Mutating a minibinder against a nucleoside triphosphate pyrophosphatase

The target is a nucleoside triphosphate pyrophosphatase from Leifsonia xyli subsp. xyli, and the sequence used may be one domain of the protein.

Target sequence: MRLYLASTSPARLALLRAAGIEPVVVPSQVDEPAAVAAAEAEHGPLSPDAMVQLLARLKAEAVRGALDGEPIDGLVFGGDSAFAIDGALHGKPHRPEIARERWRAQRGRTGRLHSGHWLIDHRGGVENAAVGATAVAAVSFADVTDAEIDAYIASGEPLEVAGAFTIDSLGGPFIRRVEGDPSTVVGLSLSTLRDLVRQLRIEWTELWNRAGVSL

The binding site had two parts. One was an alanine-rich helix running from P33 to H43, with the loop that follows it, G44 to L46. The other was a loop spanning A88 to R95 and a helix bearing I98, E101 and R102. A 92-residue minibinder faced this surface with its second and third helices.

Starting binder sequence: MEELREELKYLRKVLKDLEKRINSLPDDEGNEEYRKIKREIKNLYLVIKRVRGEIDYDDPSLYFEIKDKLDGQKKLLGALEKKLNKYIKKNQ

Predicted starting complex, target first:
Amino acid sequence: MRLYLASTSPARLALLRAAGIEPVVVPSQVDEPAAVAAAEAEHGPLSPDAMVQLLARLKAEAVRGALDGEPIDGLVFGGDSAFAIDGALHGKPHRPEIARERWRAQRGRTGRLHSGHWLIDHRGGVENAAVGATAVAAVSFADVTDAEIDAYIASGEPLEVAGAFTIDSLGGPFIRRVEGDPSTVVGLSLSTLRDLVRQLRIEWTELWNRAGVSL
Amino acid sequence: MEELREELKYLRKVLKDLEKRINSLPDDEGNEEYRKIKREIKNLYLVIKRVRGEIDYDDPSLYFEIKDKLDGQKKLLGALEKKLNKYIKKNQ
């Protein structure tokens, strides 16, 4: 069974591939700031969960337009992530001075990774159903030294990741604990996605389609 | 952060002008487009208040998050002004 990934996130692609799923990658053309602003104009300020779920849904829904009339036969997944600490959302720092200030503020503390998940059942070329859920994981940072912060930033790794950290690469030693599904922190909650697949009455292993997985 | 504070002040001035323009018109609460414009103005004041609080927190690591919010609001205020202009023209 095909899974369409409405994301250009390398982390989400890597998670699915490691789980035995080769997705069809379909970049979505969602203007995220504009979409959030429009929703907040209509409904008032959004919580982090409401924001990531909105964007996950819009990304998944945009796949039909992005395929230029090609048939969709399978499941369409959209995702979005936001890192919150002290009630504020933290994205990609982009610049070293901002990443340094982020790490000086967050070391020794705990933040929350919010992940939105939207799954459309588009089997047989038509939309049959859609299901969604959010997931949250707590991430606790080690009490890293200024020298460690400077070296990590010099690597470039934290500049282009939400929250300015990784758990599965150079940032790994700087993370003391993850509470919840660790894949949430990486890019999507695999356990949440499995639950959504089962809500559509599909066995998760029906998505296994990579070499080395025999079904 | 001072750049973002000045941008927010400008966006709030734009929103206040839109409010003044619609409040200068006769009440049209039976018209859905009129109600929608009024509701959006009210909600955008709430969003601006939250963003101001984030700027006043003065955490430079939030620069790009706040900038993205302001860019989205700027586009929305432009669209809202067009809605108001269209409403005024239709109801003259």
């Amino acid at each position: 069974m095909r899974l369409y990934l409405a994301s250009t996130s390398p982390a989400r692609l890597a998670l699915l591939r490691a789980a035995g799923i080769e997705p069809v990658v379909v970049p979505s053309q969602v203007d995220e700031p504009a979409a959030v602003a429009a929703a907040e104009a209509e409904h008032g300020p959004l919580s982090p969960d409401a924001m990531v779920q909105l964007l996950a849904r819009l990304k998944a829904e945009a796949v039909r337009g992005a395929l230029d009339g090609e048939p969709i036969d399978g499941l369409v997944f959209g995702g979005d992530s936001a890192f919150a600490i002290d009630g504020a959302l933290h994205g990609k720092p982009h610049r070293p001075e901002i990443a340094r200030e982020r790490w000086r503020a967050q070391r020794g503390r705990t933040g929350r990774l919010h992940s939105g998940h939207w799954l459309i059942d588009h089997r047989g070329g038509v939309e049959n159903a859609a299901v969604g859920a959010t997931a949250v994981a707590a991430v606790s940072f080690a009490d890293v030294t200024d020298a460690e912060i400077d070296a990590y930033i010099a690597s470039g790794e934290p500049l282009e990741v939400a929250g300015a950290f990784t758990i599965d690469s150079l940032g790994g030693p700087f993370i003391r604990r993850v509470e919840g599904d660790p894949s949430t922190v990486v890019g999507l909650s695999l356990s949440t996605l499995r639950d959504l697949v089962r809500q559509l009455r599909i066995e998760w292993t029906e998505l296994w389609n990579r070499a080395g997985v025999s079904l | 952060m001072e750049e973002l504070r000045e941008e927010l002040k400008y966006l709030r001035k734009v929103l206040k002008d839109l409010e003044k323009r619609i409040n200068s018109l006769p009440d049209d609460e039976g018209n859905e487009e009129y109600r929608k414009i009024k509701r959006e103005i009210k909600n955008l004041y709430l969003v601006i208040k939250r963003v101001r609080g984030e700027i006043d927190y003065d955490d430079p690591s939030l620069y790009f998050e706040i900038k993205d919010k302001l860019d989205g609001q700027k586009k929305l205020l432009g669209a809202l002004e067009k809605k108001l202009n269209k409403y005024i023209k239709k109801n003259q």

All structures and effects described here came from computation, and none was measured in an experiment. Each design was made from, and compared with, the best one so far, called the reference. Mutations always refer to the binder.

1. F64->A, in helix 3, was predicted to be strongly deleterious. The phenylalanine had rested against target H94, R95 and I98, and without it the complex could not be modelled reliably. A methyl group covers far less surface than an aromatic ring, so the mutation probably left this patch without a nonpolar partner.

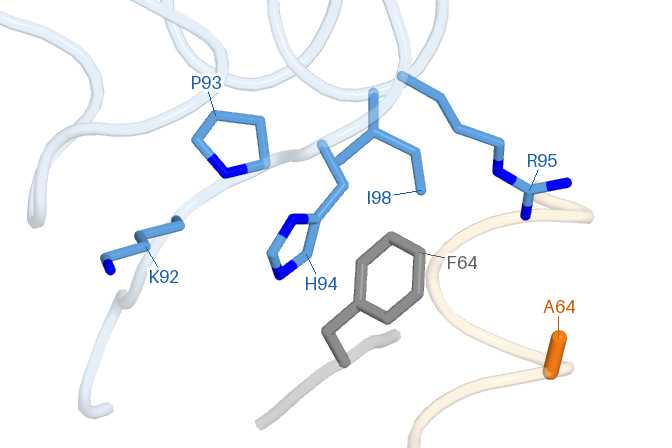
F64->A overlaid on the reference pose near target H94, R95 and I98, with the old side chain in gray, the new one in orange and target residues in blue. Throughout, dashed lines are the polar contacts of just the one model drawn; the text follows the consensus of the predictions, so the two can differ.

2. For G72->Q, also in helix 3, the predicted effect was strongly negative. The glycine had only grazed target P33, A34 and A37, and the glutamine design had no dependable binding arrangement. The two helices seem to have lain too close here to admit a long polar side chain.

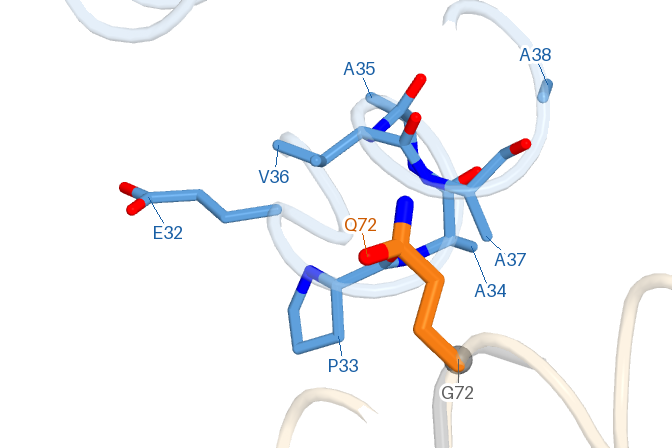
G72->Q overlaid on the reference pose beside target P33, A34 and A37.

3. The helix 2 mutation V47->Y had a large negative predicted effect. Valine had sat against target E40 and P45, whereas tyrosine left the binder's placement uncertain. Its ring was probably too bulky for a space that suited a compact hydrophobic residue.

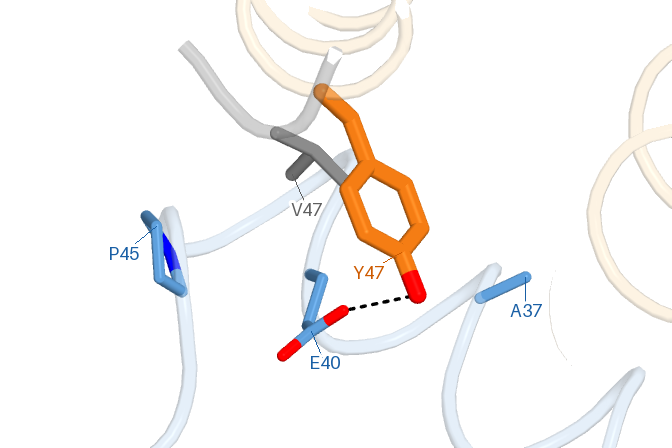
V47->Y with target A37, E40 and P45.

4. L76->I, in helix 3, was predicted to be highly deleterious. Leucine had covered target A37, A38 and A41, and its isomer gave no convincing complex. Isoleucine is just as hydrophobic but branches closer to the backbone, which suggests that shape mattered against these shallow alanines.

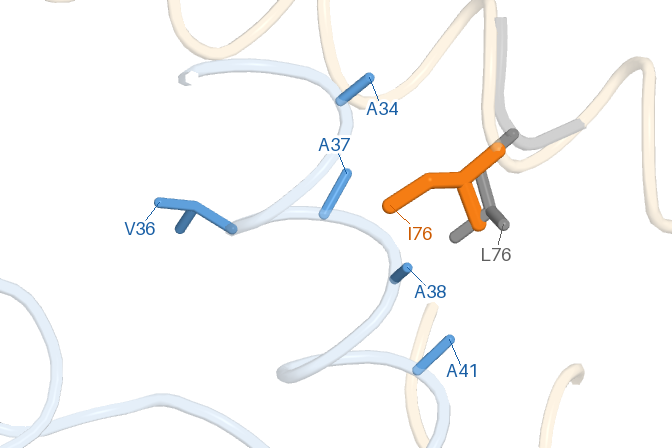
L76->I overlaid on the reference pose near target A37, A38 and A41.

5. Combining S61->R and L76->F in helix 3 gave a strongly negative predicted effect. Serine had touched target R102 and made a backbone hydrogen bond with it, while leucine had covered the alanine patch. The new design could not be placed with confidence. Arginine may have been repelled by R102, or phenylalanine may have crowded the alanines, but the pair did not separate these possibilities.

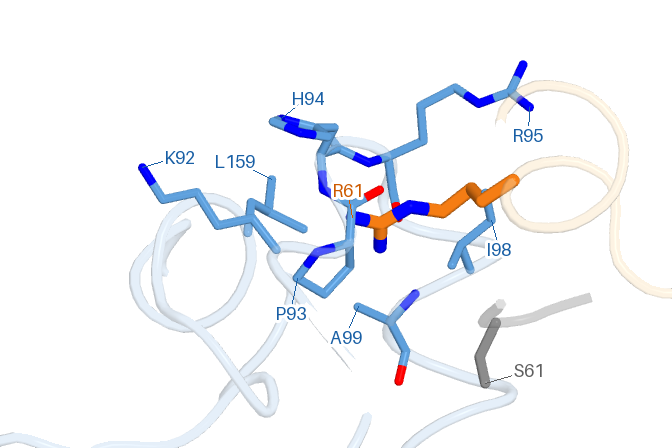
S61->R overlaid on the reference pose, with target K92 to R95, I98, A99 and L159.

6. D68->P together with Q73->L, both in helix 3, was predicted to be very deleterious. Aspartate had leaned on target P33, glutamine had just brushed target A37, and no reliable complex remained. Proline lacks the amide hydrogen needed within a helix and was the likelier culprit, although neither mutation was tried alone.

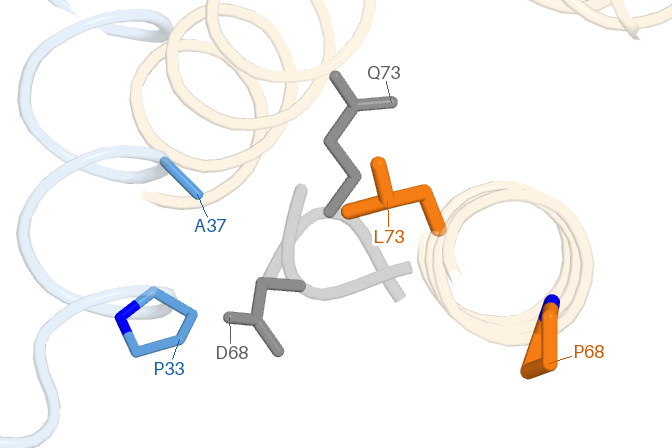
D68->P and Q73->L overlaid on the reference pose near target P33 and A37.

7. The predicted effect of E40->Y in helix 2 with F64->P in helix 3 was strongly negative. Binder E40 had touched target A41, and F64 had covered target H94, R95 and I98. The model no longer settled on a binding mode. Losing the phenylalanine ring had been damaging by itself in design 1, and proline could also distort the helix, so little could be learned about the tyrosine.

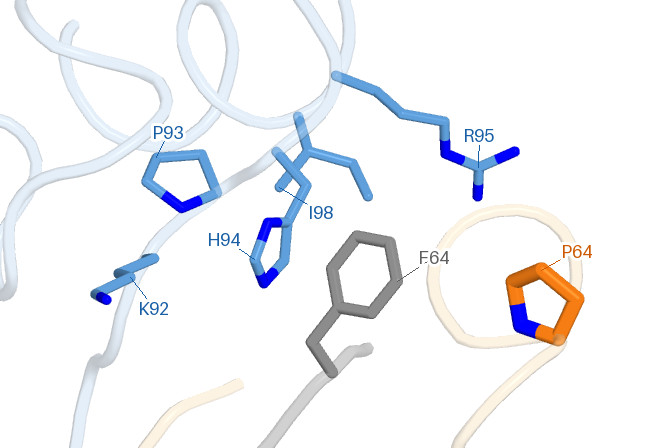
F64->P overlaid on the reference pose near target H94, R95 and I98.

8. E40->R was predicted to be neutral. Arginine kept the contact with target A41 and formed a salt bridge to target E42, as did the neighboring binder residue R39. These attractive pairs brought no net gain, perhaps because exposed charges already interact well with water. The starting design remained the reference.

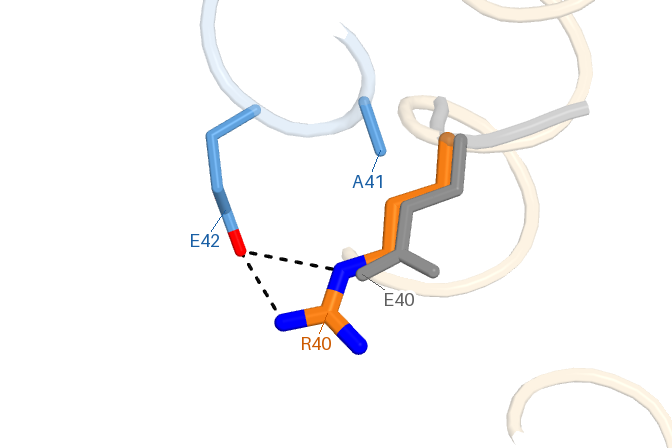
E40->R with target A41 and E42.

9. Pairing N43->V in helix 2 with K75->I in helix 3 had a large negative predicted effect. Asparagine had hydrogen-bonded to the backbone of target A41 and E42 and touched A41 and G44, while lysine had formed a salt bridge with target D31. The mutant's position on the target was unresolved. Neither hydrophobic side chain could make those polar interactions, but each one's share of the damage was unknown.

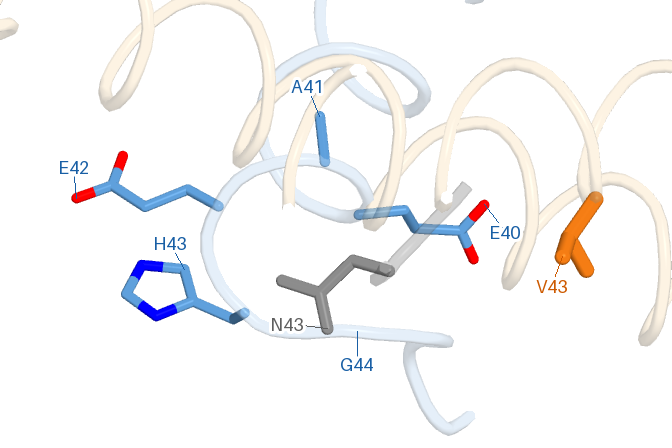
N43->V overlaid on the reference pose beside target E40 to G44.

10. For E40->Q, the predicted effect was positive. Glutamine still touched target A41, and binder R39 gained a salt bridge to target E42. Removing a negative charge near E42 may have eased repulsion. However, design 8 had also removed that charge and gained that bridge without benefit, so glutamine's size and neutral amide probably counted too. This design became the reference.

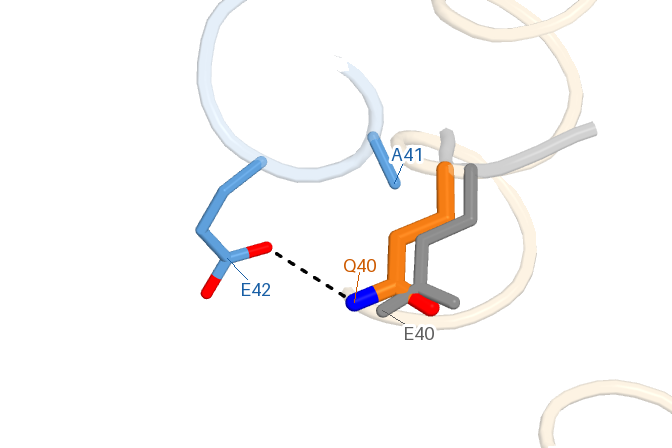
E40->Q with target A41 and E42.

11. S61->D was predicted to be strongly deleterious. Serine had contacted target E101 and R102, with a backbone hydrogen bond to the latter. Aspartate still touched R102, and it added a salt bridge to it, a hydrogen bond to target H90 and contact with target I98. It lost the backbone bond and the E101 contact, though. The new interactions may not have repaid those losses or the cost of confining a charge near E101.

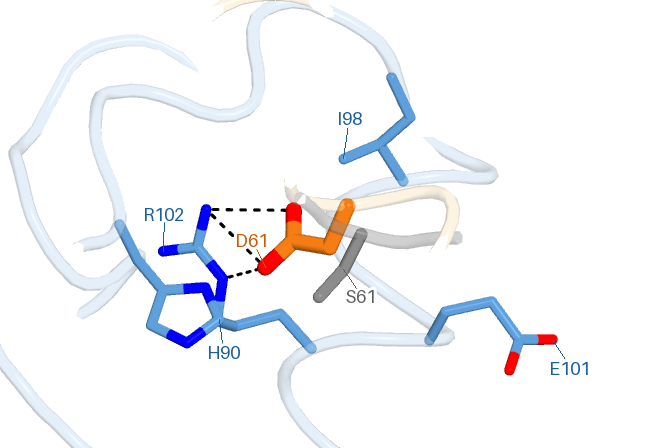
S61->D among target H90, I98, E101 and R102.

12. Q40->L had a strongly negative predicted effect. Glutamine had lain against target A41, but leucine yielded no trustworthy complex, even though it might seem a natural partner for alanine. The contacts did not explain this. Since glutamate, arginine and glutamine had all been accommodated, the position appeared to need a flexible side chain with a polar tip.

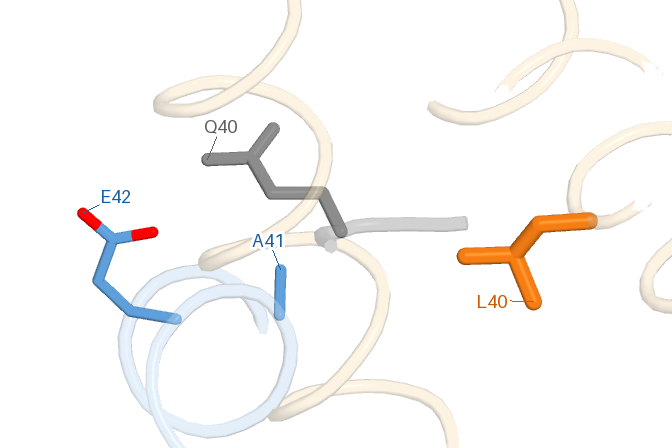
Q40->L overlaid on the reference pose near target A41 and E42.

13. G72->A was predicted to be beneficial. Where glycine had made only glancing contact with target P33, A34 and A37, alanine sat firmly against P33. The gain came despite the loss of the salt bridge from binder K75 to target D31. A methyl group probably filled a gap too small for the glutamine of design 2, and alanine also favors a helix more than glycine does. The new reference carried Q40 and A72.

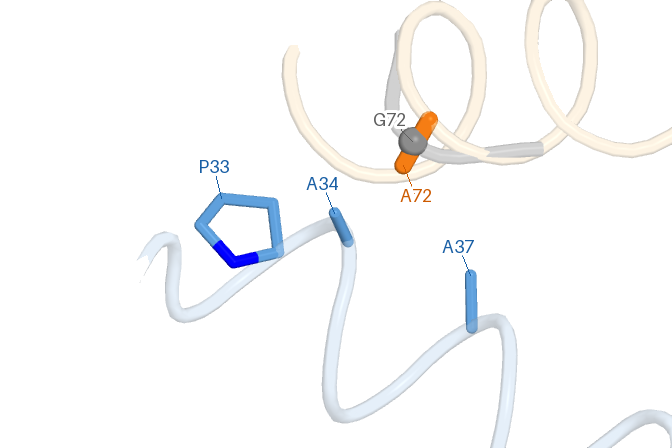
G72->A with target P33, A34 and A37.

14. The predicted effect of R50->T, in helix 2, was strongly negative. Arginine had formed a salt bridge with target E40, lain along target P45 and hydrogen-bonded to the backbone of target L46. With threonine, no binding arrangement was well supported. A short, uncharged side chain presumably could not span these partners.

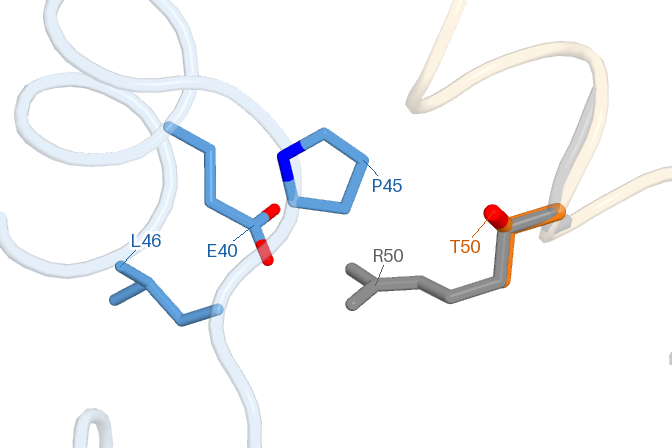
R50->T overlaid on the reference pose near target E40, P45 and L46.

15. N23->D, in helix 1, was predicted to be neutral. Neither residue made lasting contact with the target, consistent with a position outside the interface. A hydrogen bond that binder Q40 made to target E42 in the reference disappeared at no evident cost. The mutation was not kept.

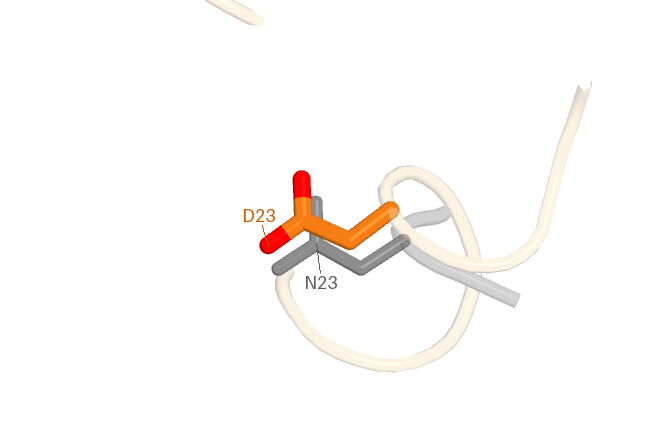
N23->D, with no target residue close enough to be drawn.

16. R50->E was predicted to be highly deleterious. Arginine's links to target E40, P45 and L46 gave way to an uncertain complex. Glutamate would face a like charge at target E40 and could not donate the hydrogen bond to the backbone. Since uncharged threonine had fared badly as well, losing arginine's interactions may have been enough, even without repulsion.

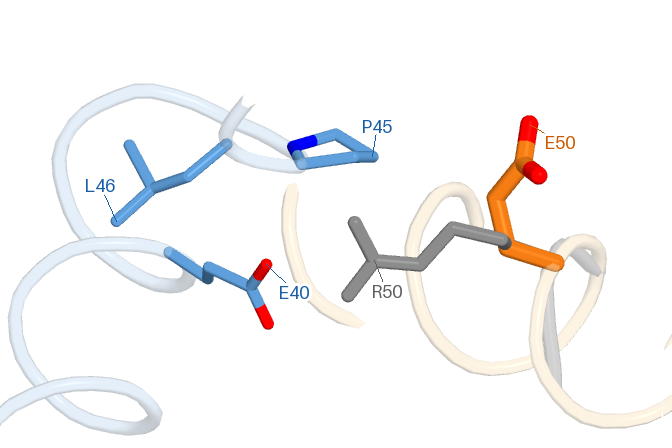
R50->E overlaid on the reference pose near target E40, P45 and L46.

17. L46->K with Y57->S, both in helix 2, had a positive predicted effect. Lysine preserved leucine's contact with target P45, probably through the hydrocarbon part of its side chain. Serine gave up the contact and hydrogen bond that tyrosine had made with target D86 in the reference, while binder F64 regained its contact with target I98. A small shift in fit or a better charge match to the acidic helix may have helped, but neither mutation could be credited alone. Both were kept.

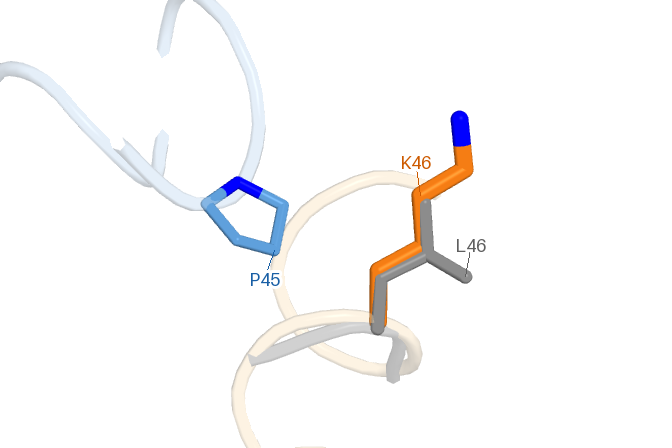
L46->K beside target P45.

Design 17 was the best overall. It carried E40->Q, L46->K, Y57->S and G72->A, had a confidently modelled interface, and was predicted to be a large improvement on the starting design.

Final binder sequence: MEELREELKYLRKVLKDLEKRINSLPDDEGNEEYRKIKRQIKNLYKVIKRVRGEIDSDDPSLYFEIKDKLDAQKKLLGALEKKLNKYIKKNQ

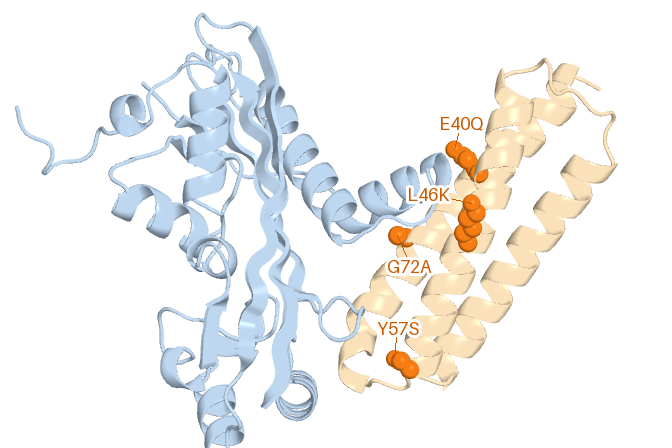
The final complex, with the target in pale blue, the binder in pale orange and the side chains that differ from the start as orange spheres.

Against the target's alanine-rich helix and the loop after it, the predictions favored closely fitted nonpolar side chains: alanine at binder position 72 for target P33, leucine at 76 for target A37, A38 and A41, and valine at 47 beside target P45. Extra bulk at 47 or 72 was strongly disfavored, as was altered branching at 76. Among polar residues, they favored arginine at 50 to reach target E40 and the L46 backbone, and glutamine at 40 near target A41 and E42, where leucine was poorly tolerated. Binder N43 supplied hydrogen bonds to the target backbone, though it was never mutated alone. Lysine at 46 and serine at 57 were supported only as a pair.

On the other part of the site, the predictions favored phenylalanine at binder position 64 against target R95 and I98, and serine over aspartate at 61 beside target E101 and R102. Binder L62 and E65 also held the loop around target H90, but were untested. Proline within helix 3 appeared only in double mutants with poor predictions and is probably best avoided. So is choosing a mutation merely for an extra salt bridge: neither R40 nor D61 improved predicted binding, and side chains that matched the available space were the better guide.